Engineer: The target is mycothiol acetyltransferase from Actinomycetes: MPPVVRRTLSRFDTPRALRALSVWTPADAPAGGLHPGDVGWLLRHADATVHLWVDARGTGRPDPRLDPRHDAAAPVAVGFLDGRVLRVTAAPDADLGALAADAEELLVPGIDRSDGLPVPGWHPHPEETRLVLSWTPQPVTTRAEPVGEPDAADRVLIHRAAFPGSKFGLKHWETMRAAPAGHMSVETLVRTPDGDPAAAATGWFAGAGRCALLEPVGTHPDHRGHGYGRDAVLGTCAALADRGASAVAVVTPAHNEAAVALYTSAGFTVVRENRDWIRPRRA

The starting design is a 67-residue minibinder: FDPNSLPFKTRVLLIDEDGNEELIDAEVFISLGPEPEIVYVRDEKTGKLYRVSAYRYAEDKMVAVIE

This is the structural model for those sequences.
Amino acid sequence: MPPVVRRTLSRFDTPRALRALSVWTPADAPAGGLHPGDVGWLLRHADATVHLWVDARGTGRPDPRLDPRHDAAAPVAVGFLDGRVLRVTAAPDADLGALAADAEELLVPGIDRSDGLPVPGWHPHPEETRLVLSWTPQPVTTRAEPVGEPDAADRVLIHRAAFPGSKFGLKHWETMRAAPAGHMSVETLVRTPDGDPAAAATGWFAGAGRCALLEPVGTHPDHRGHGYGRDAVLGTCAALADRGASAVAVVTPAHNEAAVALYTSAGFTVVRENRDWIRPRRA
Amino acid sequence: FDPNSLPFKTRVLLIDEDGNEELIDAEVFISLGPEPEIVYVRDEKTGKLYRVSAYRYAEDKMVAVIE
Repeated sequence: MPPVVRRTLSRFDTPRALRALSVWTPADAPAGGLHPGDVGWLLRHADATVHLWVDARGTGRPDPRLDPRHDAAAPVAVGFLDGRVLRVTAAPDADLGALAADAEELLVPGIDRSDGLPVPGWHPHPEETRLVLSWTPQPVTTRAEPVGEPDAADRVLIHRAAFPGSKFGLKHWETMRAAPAGHMSVETLVRTPDGDPAAAATGWFAGAGRCALLEPVGTHPDHRGHGYGRDAVLGTCAALADRGASAVAVVTPAHNEAAVALYTSAGFTVVRENRDWIRPRRA
Repeated sequence: FDPNSLPFKTRVLLIDEDGNEELIDAEVFISLGPEPEIVYVRDEKTGKLYRVSAYRYAEDKMVAVIE
């Protein structure tokens, strides 16, 4: 029997994976390549799948009428494919070699990066790094307000404007909010004095005493330079702290100087640098 | 309820210790963080709360064994 077994979850089976990621999330930063909020954001896609690795020694069912999922198997990793990237968070004591061996079936030719799981023969990206920045609870002043039902179109508008080429729409918004992880989210929006939608942020709670996540954060390009993005970030951070989050993290490419400046102005500090493992080119 | 719970609304097929089944519209609460996992289901019509000992998701509903 292999040391791990991989289960492919539907979007409605994800609570076990969300709970595992939450349990692994430290007080000050995400545990690995994924936070529960990364699953929450993925689930804007109706056909999204999540992979759960469990310890193979506990995969038997103690009582078939009582426990189709209550076997003794302990979660050891959660992952999903995101475009060309395999993203994984492993439990602190997980056998990364066993995980990588099993994950080989997912590393088909179209997948050329691994975030959070070292793959034998792959190399850290030579140039690109991502920063993990963390914010600890502190008093805030913010113009951000919670997103209500009447605000949904404006929330979508901000995201599409901030991320050119994004396909994010009202159906994605509704799908994400209806999924299990949607109830872990906090949503804020900032308007200009004239009432125009200016900035928005989504936050993801992972449990009291655990680090929360911001994903995504966007400022409408026409309204940059006025502190609206900072307001959305701080309003979301305050709401997550009120729920009991011990910190709030965000992940951004190191080369995104505007995002880094925004977060540092809001009181975030860099706590980690990450690199993906990349598939070597063949001769 | 625990603010660390996942409040998710869905249809739930309840299975009791005798094997009796009842399909309800429910709010499901799954704890975040504490060990072991704590799951409750609340019937939307009656307000009755059940402690869940085991569950799985089907395509359009949750299947839950209750205590």

Which site are we discussing?

Analyst: A target surface combining the helix from Pro15 to Val23, the loop from Asp63 to His70, and a patch around His183, Met184 and Phe205. Every structure and binding outcome here is computed rather than measured.

Engineer: The first mutant carries Leu6Phe and Ile30Thr in the binder's strands. Do they strengthen or weaken the modelled complex?

Analyst: The start has no reliable pose, so neither old residue has assignable contacts. The edits are predicted to weaken the complex. The mutant has no reliable pose either, leaving the cause unclear. The start remains the incumbent.

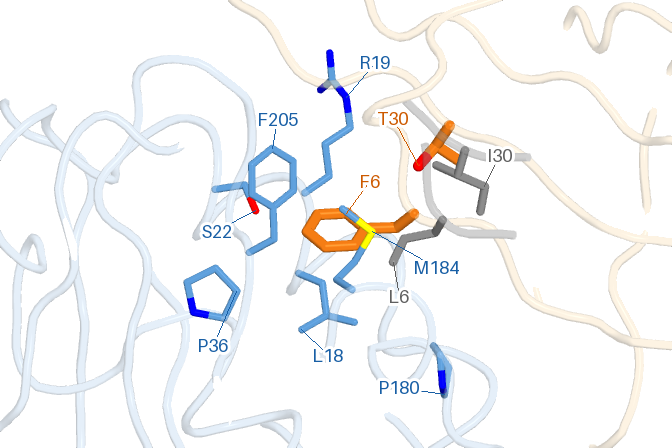
Leu6Phe and Ile30Thr with target Leu18, Arg19 and Met184; close-ups show old side chains in gray, new ones in orange and target residues in blue. The close-ups each come from a single predicted structure, whose polar contacts are dashed; a bond that most other predictions lack is treated as absent in the text.

Engineer: Do Phe8Met, in a strand, and Leu32His, in a loop, sacrifice predicted binding strength?

Analyst: Again the old residues have no defined partners. Yes, predicted strength is sacrificed. The binder's position stays uncertain, so contacts offer no explanation, and both edits are dropped.

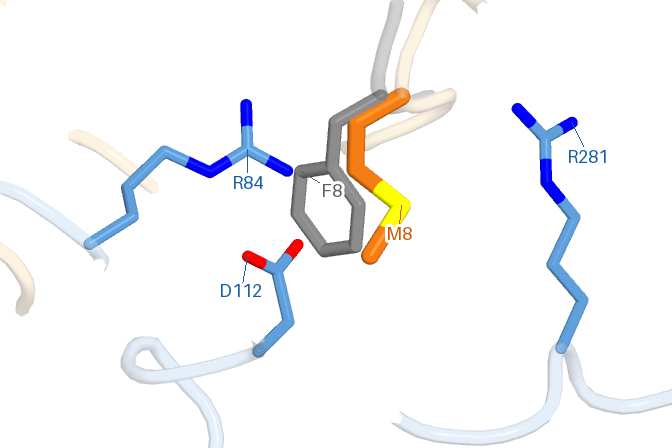
Phe8Met with target Arg84, Asp112 and Arg281, the old binder laid onto the new pose.

Engineer: Do Ala54Asp and Arg56Tyr, in the fifth strand, leave computed binding unchanged?

Analyst: Neither old residue has an established contact. No, predicted binding goes up, and this becomes the incumbent. A credible pose appears: Asp54 forms a salt bridge with target Arg16 and rests on Leu66, while Tyr56 lies against target Leu66, Asp67 and His70. Complementary charge and a broad aromatic face probably help, though their shares can't be separated.

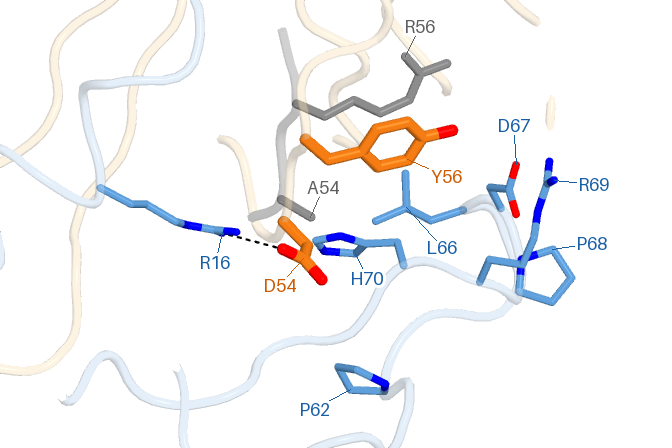
Ala54Asp and Arg56Tyr with target Arg16, Leu66, Asp67 and His70.

Engineer: Are Gly33Asn and Asp54Arg beneficial, detrimental or neutral?

Analyst: Binder Gly33, in a loop, has a backbone hydrogen bond to target Arg19, and Asp54 has the contacts just described. The edits are strongly detrimental in the prediction, and are discarded. No dependable pose remains. Arginine could repel target Arg16, while asparagine could restrict a turn that needs glycine's flexibility.

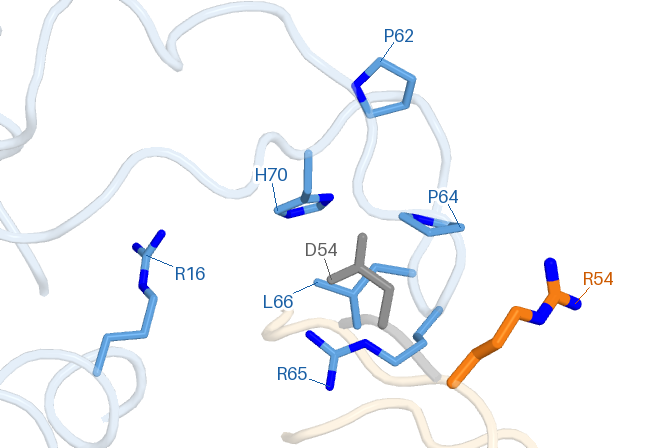
Asp54Arg with target Arg16, Arg65, Leu66 and His70.

Engineer: Is a mutant with Pro34Met and Val65Ala predicted to bind less well than the incumbent?

Analyst: Binder Pro34, in the same loop, bonds through its backbone to target Arg19. Val65, in the sixth strand, sits against target Asp63, Arg65 and Leu66. No, the mutant is expected to bind far better, and it takes over.

Met34 keeps the backbone bond, and Ala65 touches only Asp63 and Leu66. Binder Ile30 and Ser31 now engage target Arg19, and Gly33 bonds to Ser22, although the Glu37 and Asp54 salt bridges and Tyr55's packing with target Arg16 are lost. A freer loop or a smaller side chain at 65 may let the binder reseat.

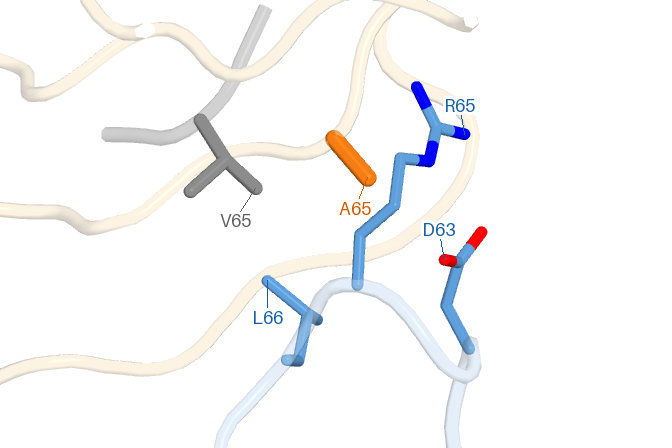
Val65Ala with target Asp63, Arg65 and Leu66.

Engineer: Do Pro7Val and Glu17Lys strengthen or weaken the predicted complex?

Analyst: Binder Pro7, in the first strand, leans on target His183, and Glu17, in a loop, only grazes target Arg65. The edits strengthen the modelled complex, and both carry forward. The new residues have the same contacts as the old, but binder Leu32 now reaches target Ala206, and Tyr57 reaches Asp13. Valine suits strands better than proline, which may matter, though the direct contacts don't explain the gain.

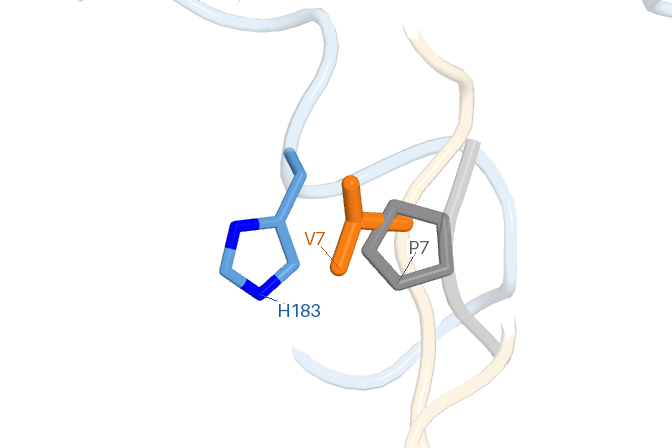
Pro7Val with target His183.

Engineer: Do Lys17Glu, Met34Tyr and Pro36Glu sacrifice modelled binding strength?

Analyst: Binder Lys17 brushes target Arg65, Met34 bonds through its backbone to Arg19, and Pro36 hardly reaches Arg19. No, predicted strength improves, making this the incumbent.

Positions 17 and 34 keep their contacts, and Glu36 adds a backbone hydrogen bond to target Arg19. Binder Phe8, Ile30 and Glu37 gain packing against target Phe12, Pro15 and Arg16, respectively. Target Arg19 loses a hydrogen bond from Ser31 and its salt bridges with Glu35 and Glu37. The loop may fit better around that arginine, but no single edit can take the credit.

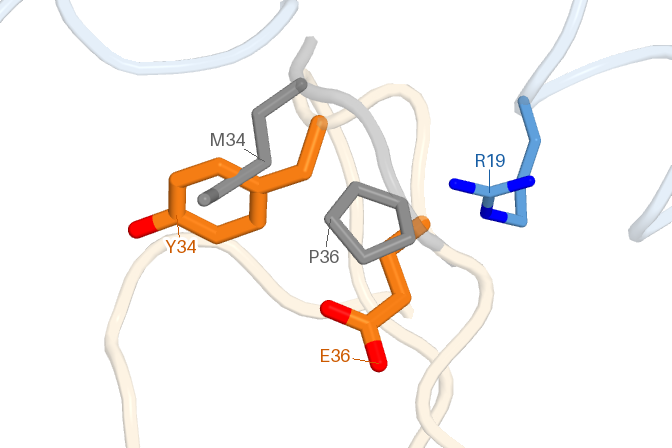
Met34Tyr and Pro36Glu with target Arg19.

Engineer: Do Glu17Tyr and Glu37Asp leave predicted binding unchanged?

Analyst: Binder Glu17 skims target Arg65. Glu37, in the loop, lies against target Arg16 and Arg19 and forms a salt bridge with Arg16. No, computed binding goes down sharply, so the incumbent stays.

Asp37 leaves Arg16 and pairs with Arg19. Tyr17 settles on target Arg65, while binder Ser53 and Asp54 gain hydrogen bonds to that target loop. Aspartate may be too short to span both helix arginines, or tyrosine may shift the binder. Fresh contacts don't guarantee a better design.

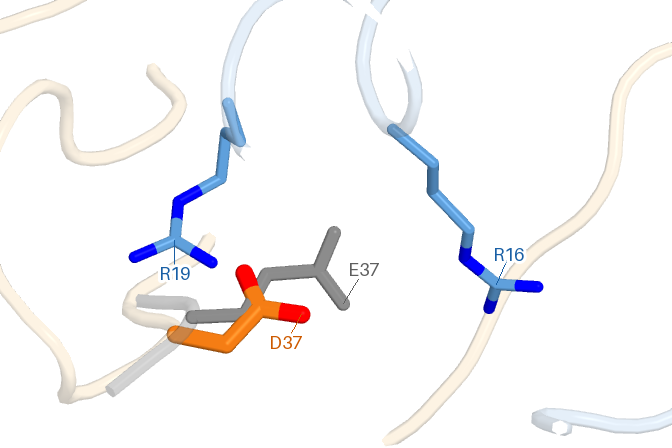
Glu37Asp with target Arg16 and Arg19.

Engineer: Which label fits Tyr34Leu with Ala65Val: beneficial, detrimental or neutral?

Analyst: Binder Tyr34 has its backbone bond to target Arg19, and Ala65 rests on Leu66. Detrimental, by the prediction, so neither edit is kept.

Leu34 retains the bond, and Val65 touches target Asp63, Arg65 and Leu66. Binder Ser31 and Glu37 regain bonds to Arg19, but Glu36 loses its own, Phe8 leaves target Phe12, and Leu32 leaves Ser22. Both comparisons at 65 favor the design with alanine, suggesting that extra bulk unseats the binder, though position 34 changes each time too.

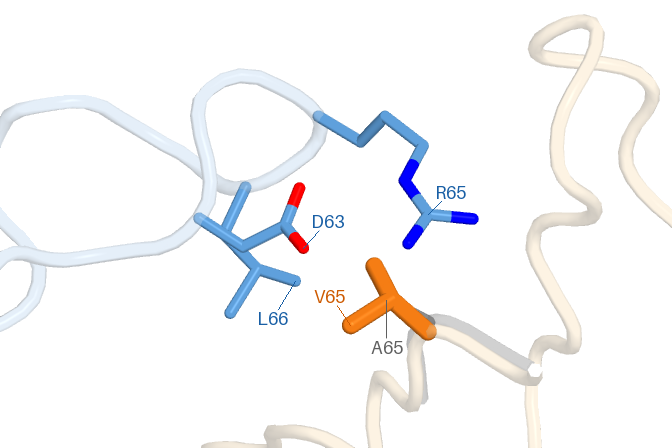
Ala65Val with target Asp63, Arg65 and Leu66.

Engineer: Would a mutant with Ile30Gln, Tyr57Arg and Ile66Met be expected to bind less well than the incumbent?

Analyst: All are strand positions. Binder Ile30 covers target Pro15 and Arg19, Tyr57 lies on Phe12 and Asp13, and Ile66 bonds through its backbone to Arg65. Yes, the mutant is predicted to bind far less well, and is set aside. Its placement becomes uncertain. Replacing greasy or aromatic surfaces with flexible polar side chains plausibly undermines packing on Pro15 and Phe12, though methionine may contribute.

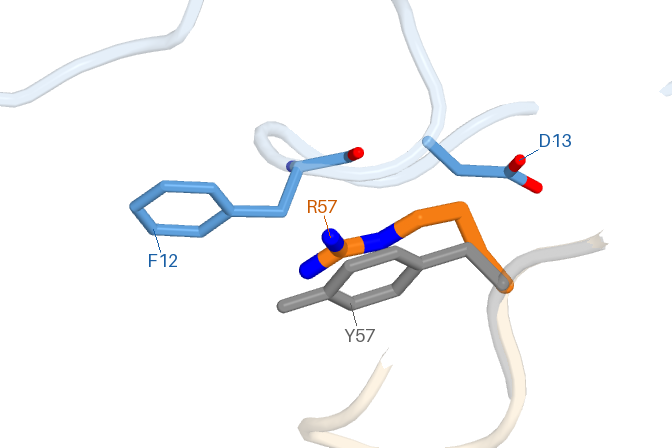
Tyr57Arg with target Phe12 and Asp13, the mutant laid onto the earlier design's pose.

Engineer: Do Tyr34Trp and Tyr55Phe strengthen or weaken the modelled complex?

Analyst: Binder Tyr34 has its backbone bond to target Arg19. Tyr55 packs against and hydrogen-bonds to target Arg16, with backbone bonds to Arg16 and His70 as well. The edits are predicted to weaken the complex greatly, and the incumbent stands. No trustworthy pose survives. Phenylalanine lacks tyrosine's hydrogen-bonding hydroxyl, a plausible cost, but tryptophan's bulk could also disturb the loop.

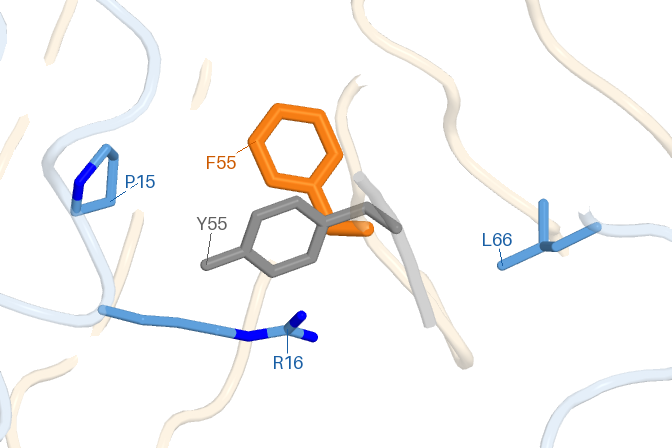
Tyr55Phe with target Pro15, Arg16 and Leu66, the mutant laid onto the earlier design's pose.

Engineer: Do Val7Pro, Tyr34Pro and Tyr57Phe sacrifice computed binding strength?

Analyst: Binder Val7 rests on target His183, Tyr34 bonds to Arg19, and Tyr57 contacts Phe12 and Asp13. Yes, much predicted strength is sacrificed, and none of the edits carries forward.

Pro7 makes a backbone bond to His183, Pro34 merely brushes target Val23, and Phe57 trades Phe12 for Pro15. Binder Ser53 gains a bond to target Arg65, but Phe8, Leu32 and Gly33 lose their holds on Phe12, Ala206 and Ser22. Proline's rigidity may hinder the fit, consistent with the earlier gains when these prolines are replaced, though the missing hydroxyl at 57 could matter too.

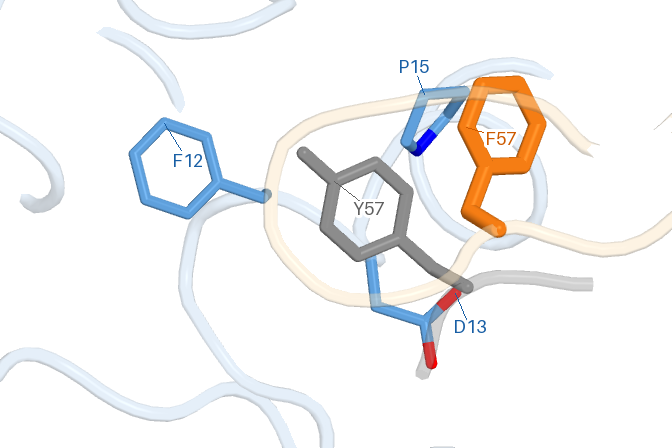
Tyr57Phe with target Phe12, Asp13 and Pro15.

Engineer: Do Pro3Arg, Tyr55His and Ala65Lys leave expected binding unchanged?

Analyst: Binder Pro3, in the opening loop, bonds through its backbone to target Arg243. Tyr55 engages Arg16 and His70, and Ala65 touches Leu66. No, modelled binding goes down steeply, and the incumbent remains. The pose is no longer reliable. Added positive charges near target arginines are likely unfavorable, and histidine may not reproduce tyrosine's reach.

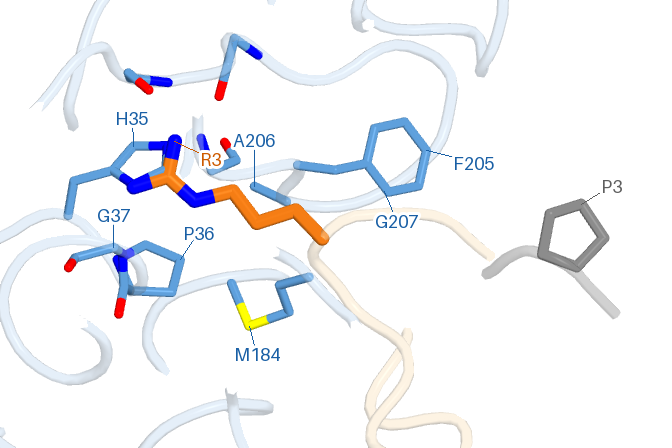
Pro3Arg with target Met184, Phe205 and Ala206, the mutant laid onto the earlier design's pose.

Engineer: Are Ile15Asn, Asp16Tyr and Asp54Tyr beneficial, detrimental or neutral?

Analyst: Binder Ile15 and Asp16, in the first strand, make backbone bonds to target Arg65, which Ile15 also leans on. Asp54 touches target Leu66 and again pairs with Arg16. The edits are predicted to be highly detrimental, and are dropped.

Asn15 and Tyr16 make no lasting target contact, and Tyr54 lies on Leu66 and His70 without the salt bridge. Binder Glu37 also loses target Arg16, and Asn4 loses its bond to the Ala208 backbone. Releasing both target Arg16 and Arg65 probably outweighs the aromatic packing.

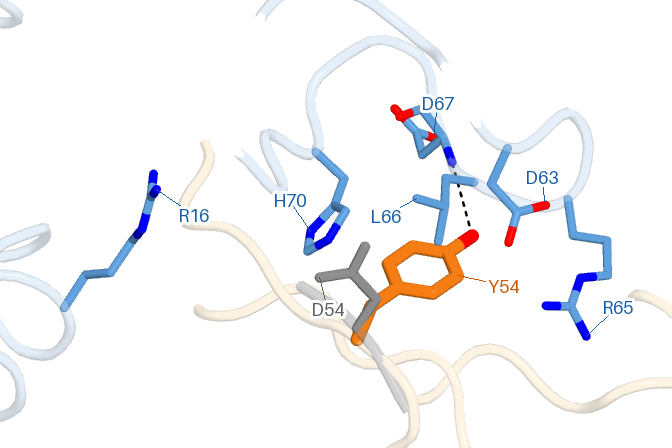
Asp54Tyr with target Arg16, Arg65, Leu66 and His70.

Engineer: Which design is best overall?

Analyst: The one carrying Pro7Val, Pro34Tyr, Pro36Glu, Ala54Asp, Arg56Tyr and Val65Ala. It has a well-defined modelled interface and is predicted to bind far better than the start: FDPNSLVFKTRVLLIDEDGNEELIDAEVFISLGYEEEIVYVRDEKTGKLYRVSDYYYAEDKMVAAIE

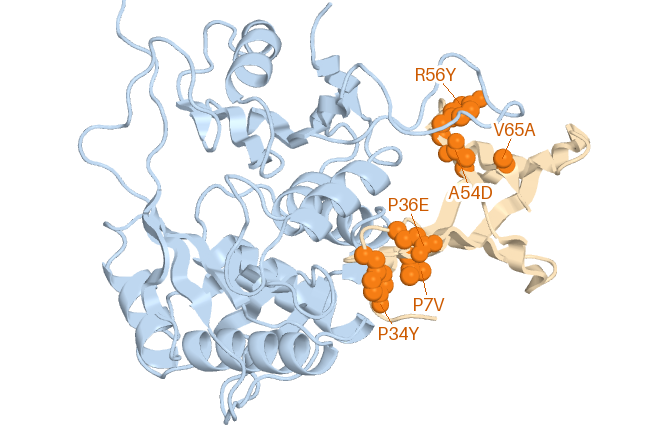
The whole final complex, with the target in pale blue, the binder in pale orange and side chains that differ from the start as orange spheres.

Engineer: What does this target want from a binder?

Analyst: Since the edits come in groups, advice on any one position is an inference. The predictions favor meeting target Arg16 with glutamate at binder position 37, aspartate at 54 and tyrosine at 55. They favor a loop from 31 to 36 that offers backbone hydrogen bonds to target Arg19 and Ser22, with glycine at 33.

Hydrophobic binder residues at 6, 7, 8, 30 and 32 cover target Phe12, Pro15, Leu18, His183, Met184 and Ala206, with Tyr57 also on Phe12. Against the target's Arg65 and Leu66 loop, the predictions favor Ile15, Asp16, Tyr56 and a small residue at 65.

They disfavor prolines at 7 and 34, polar replacements at 30, a shorter acid at 37, loss of the tyrosines at 55 and 57, and positive charges at 3, 54 or 65, near the target's arginines.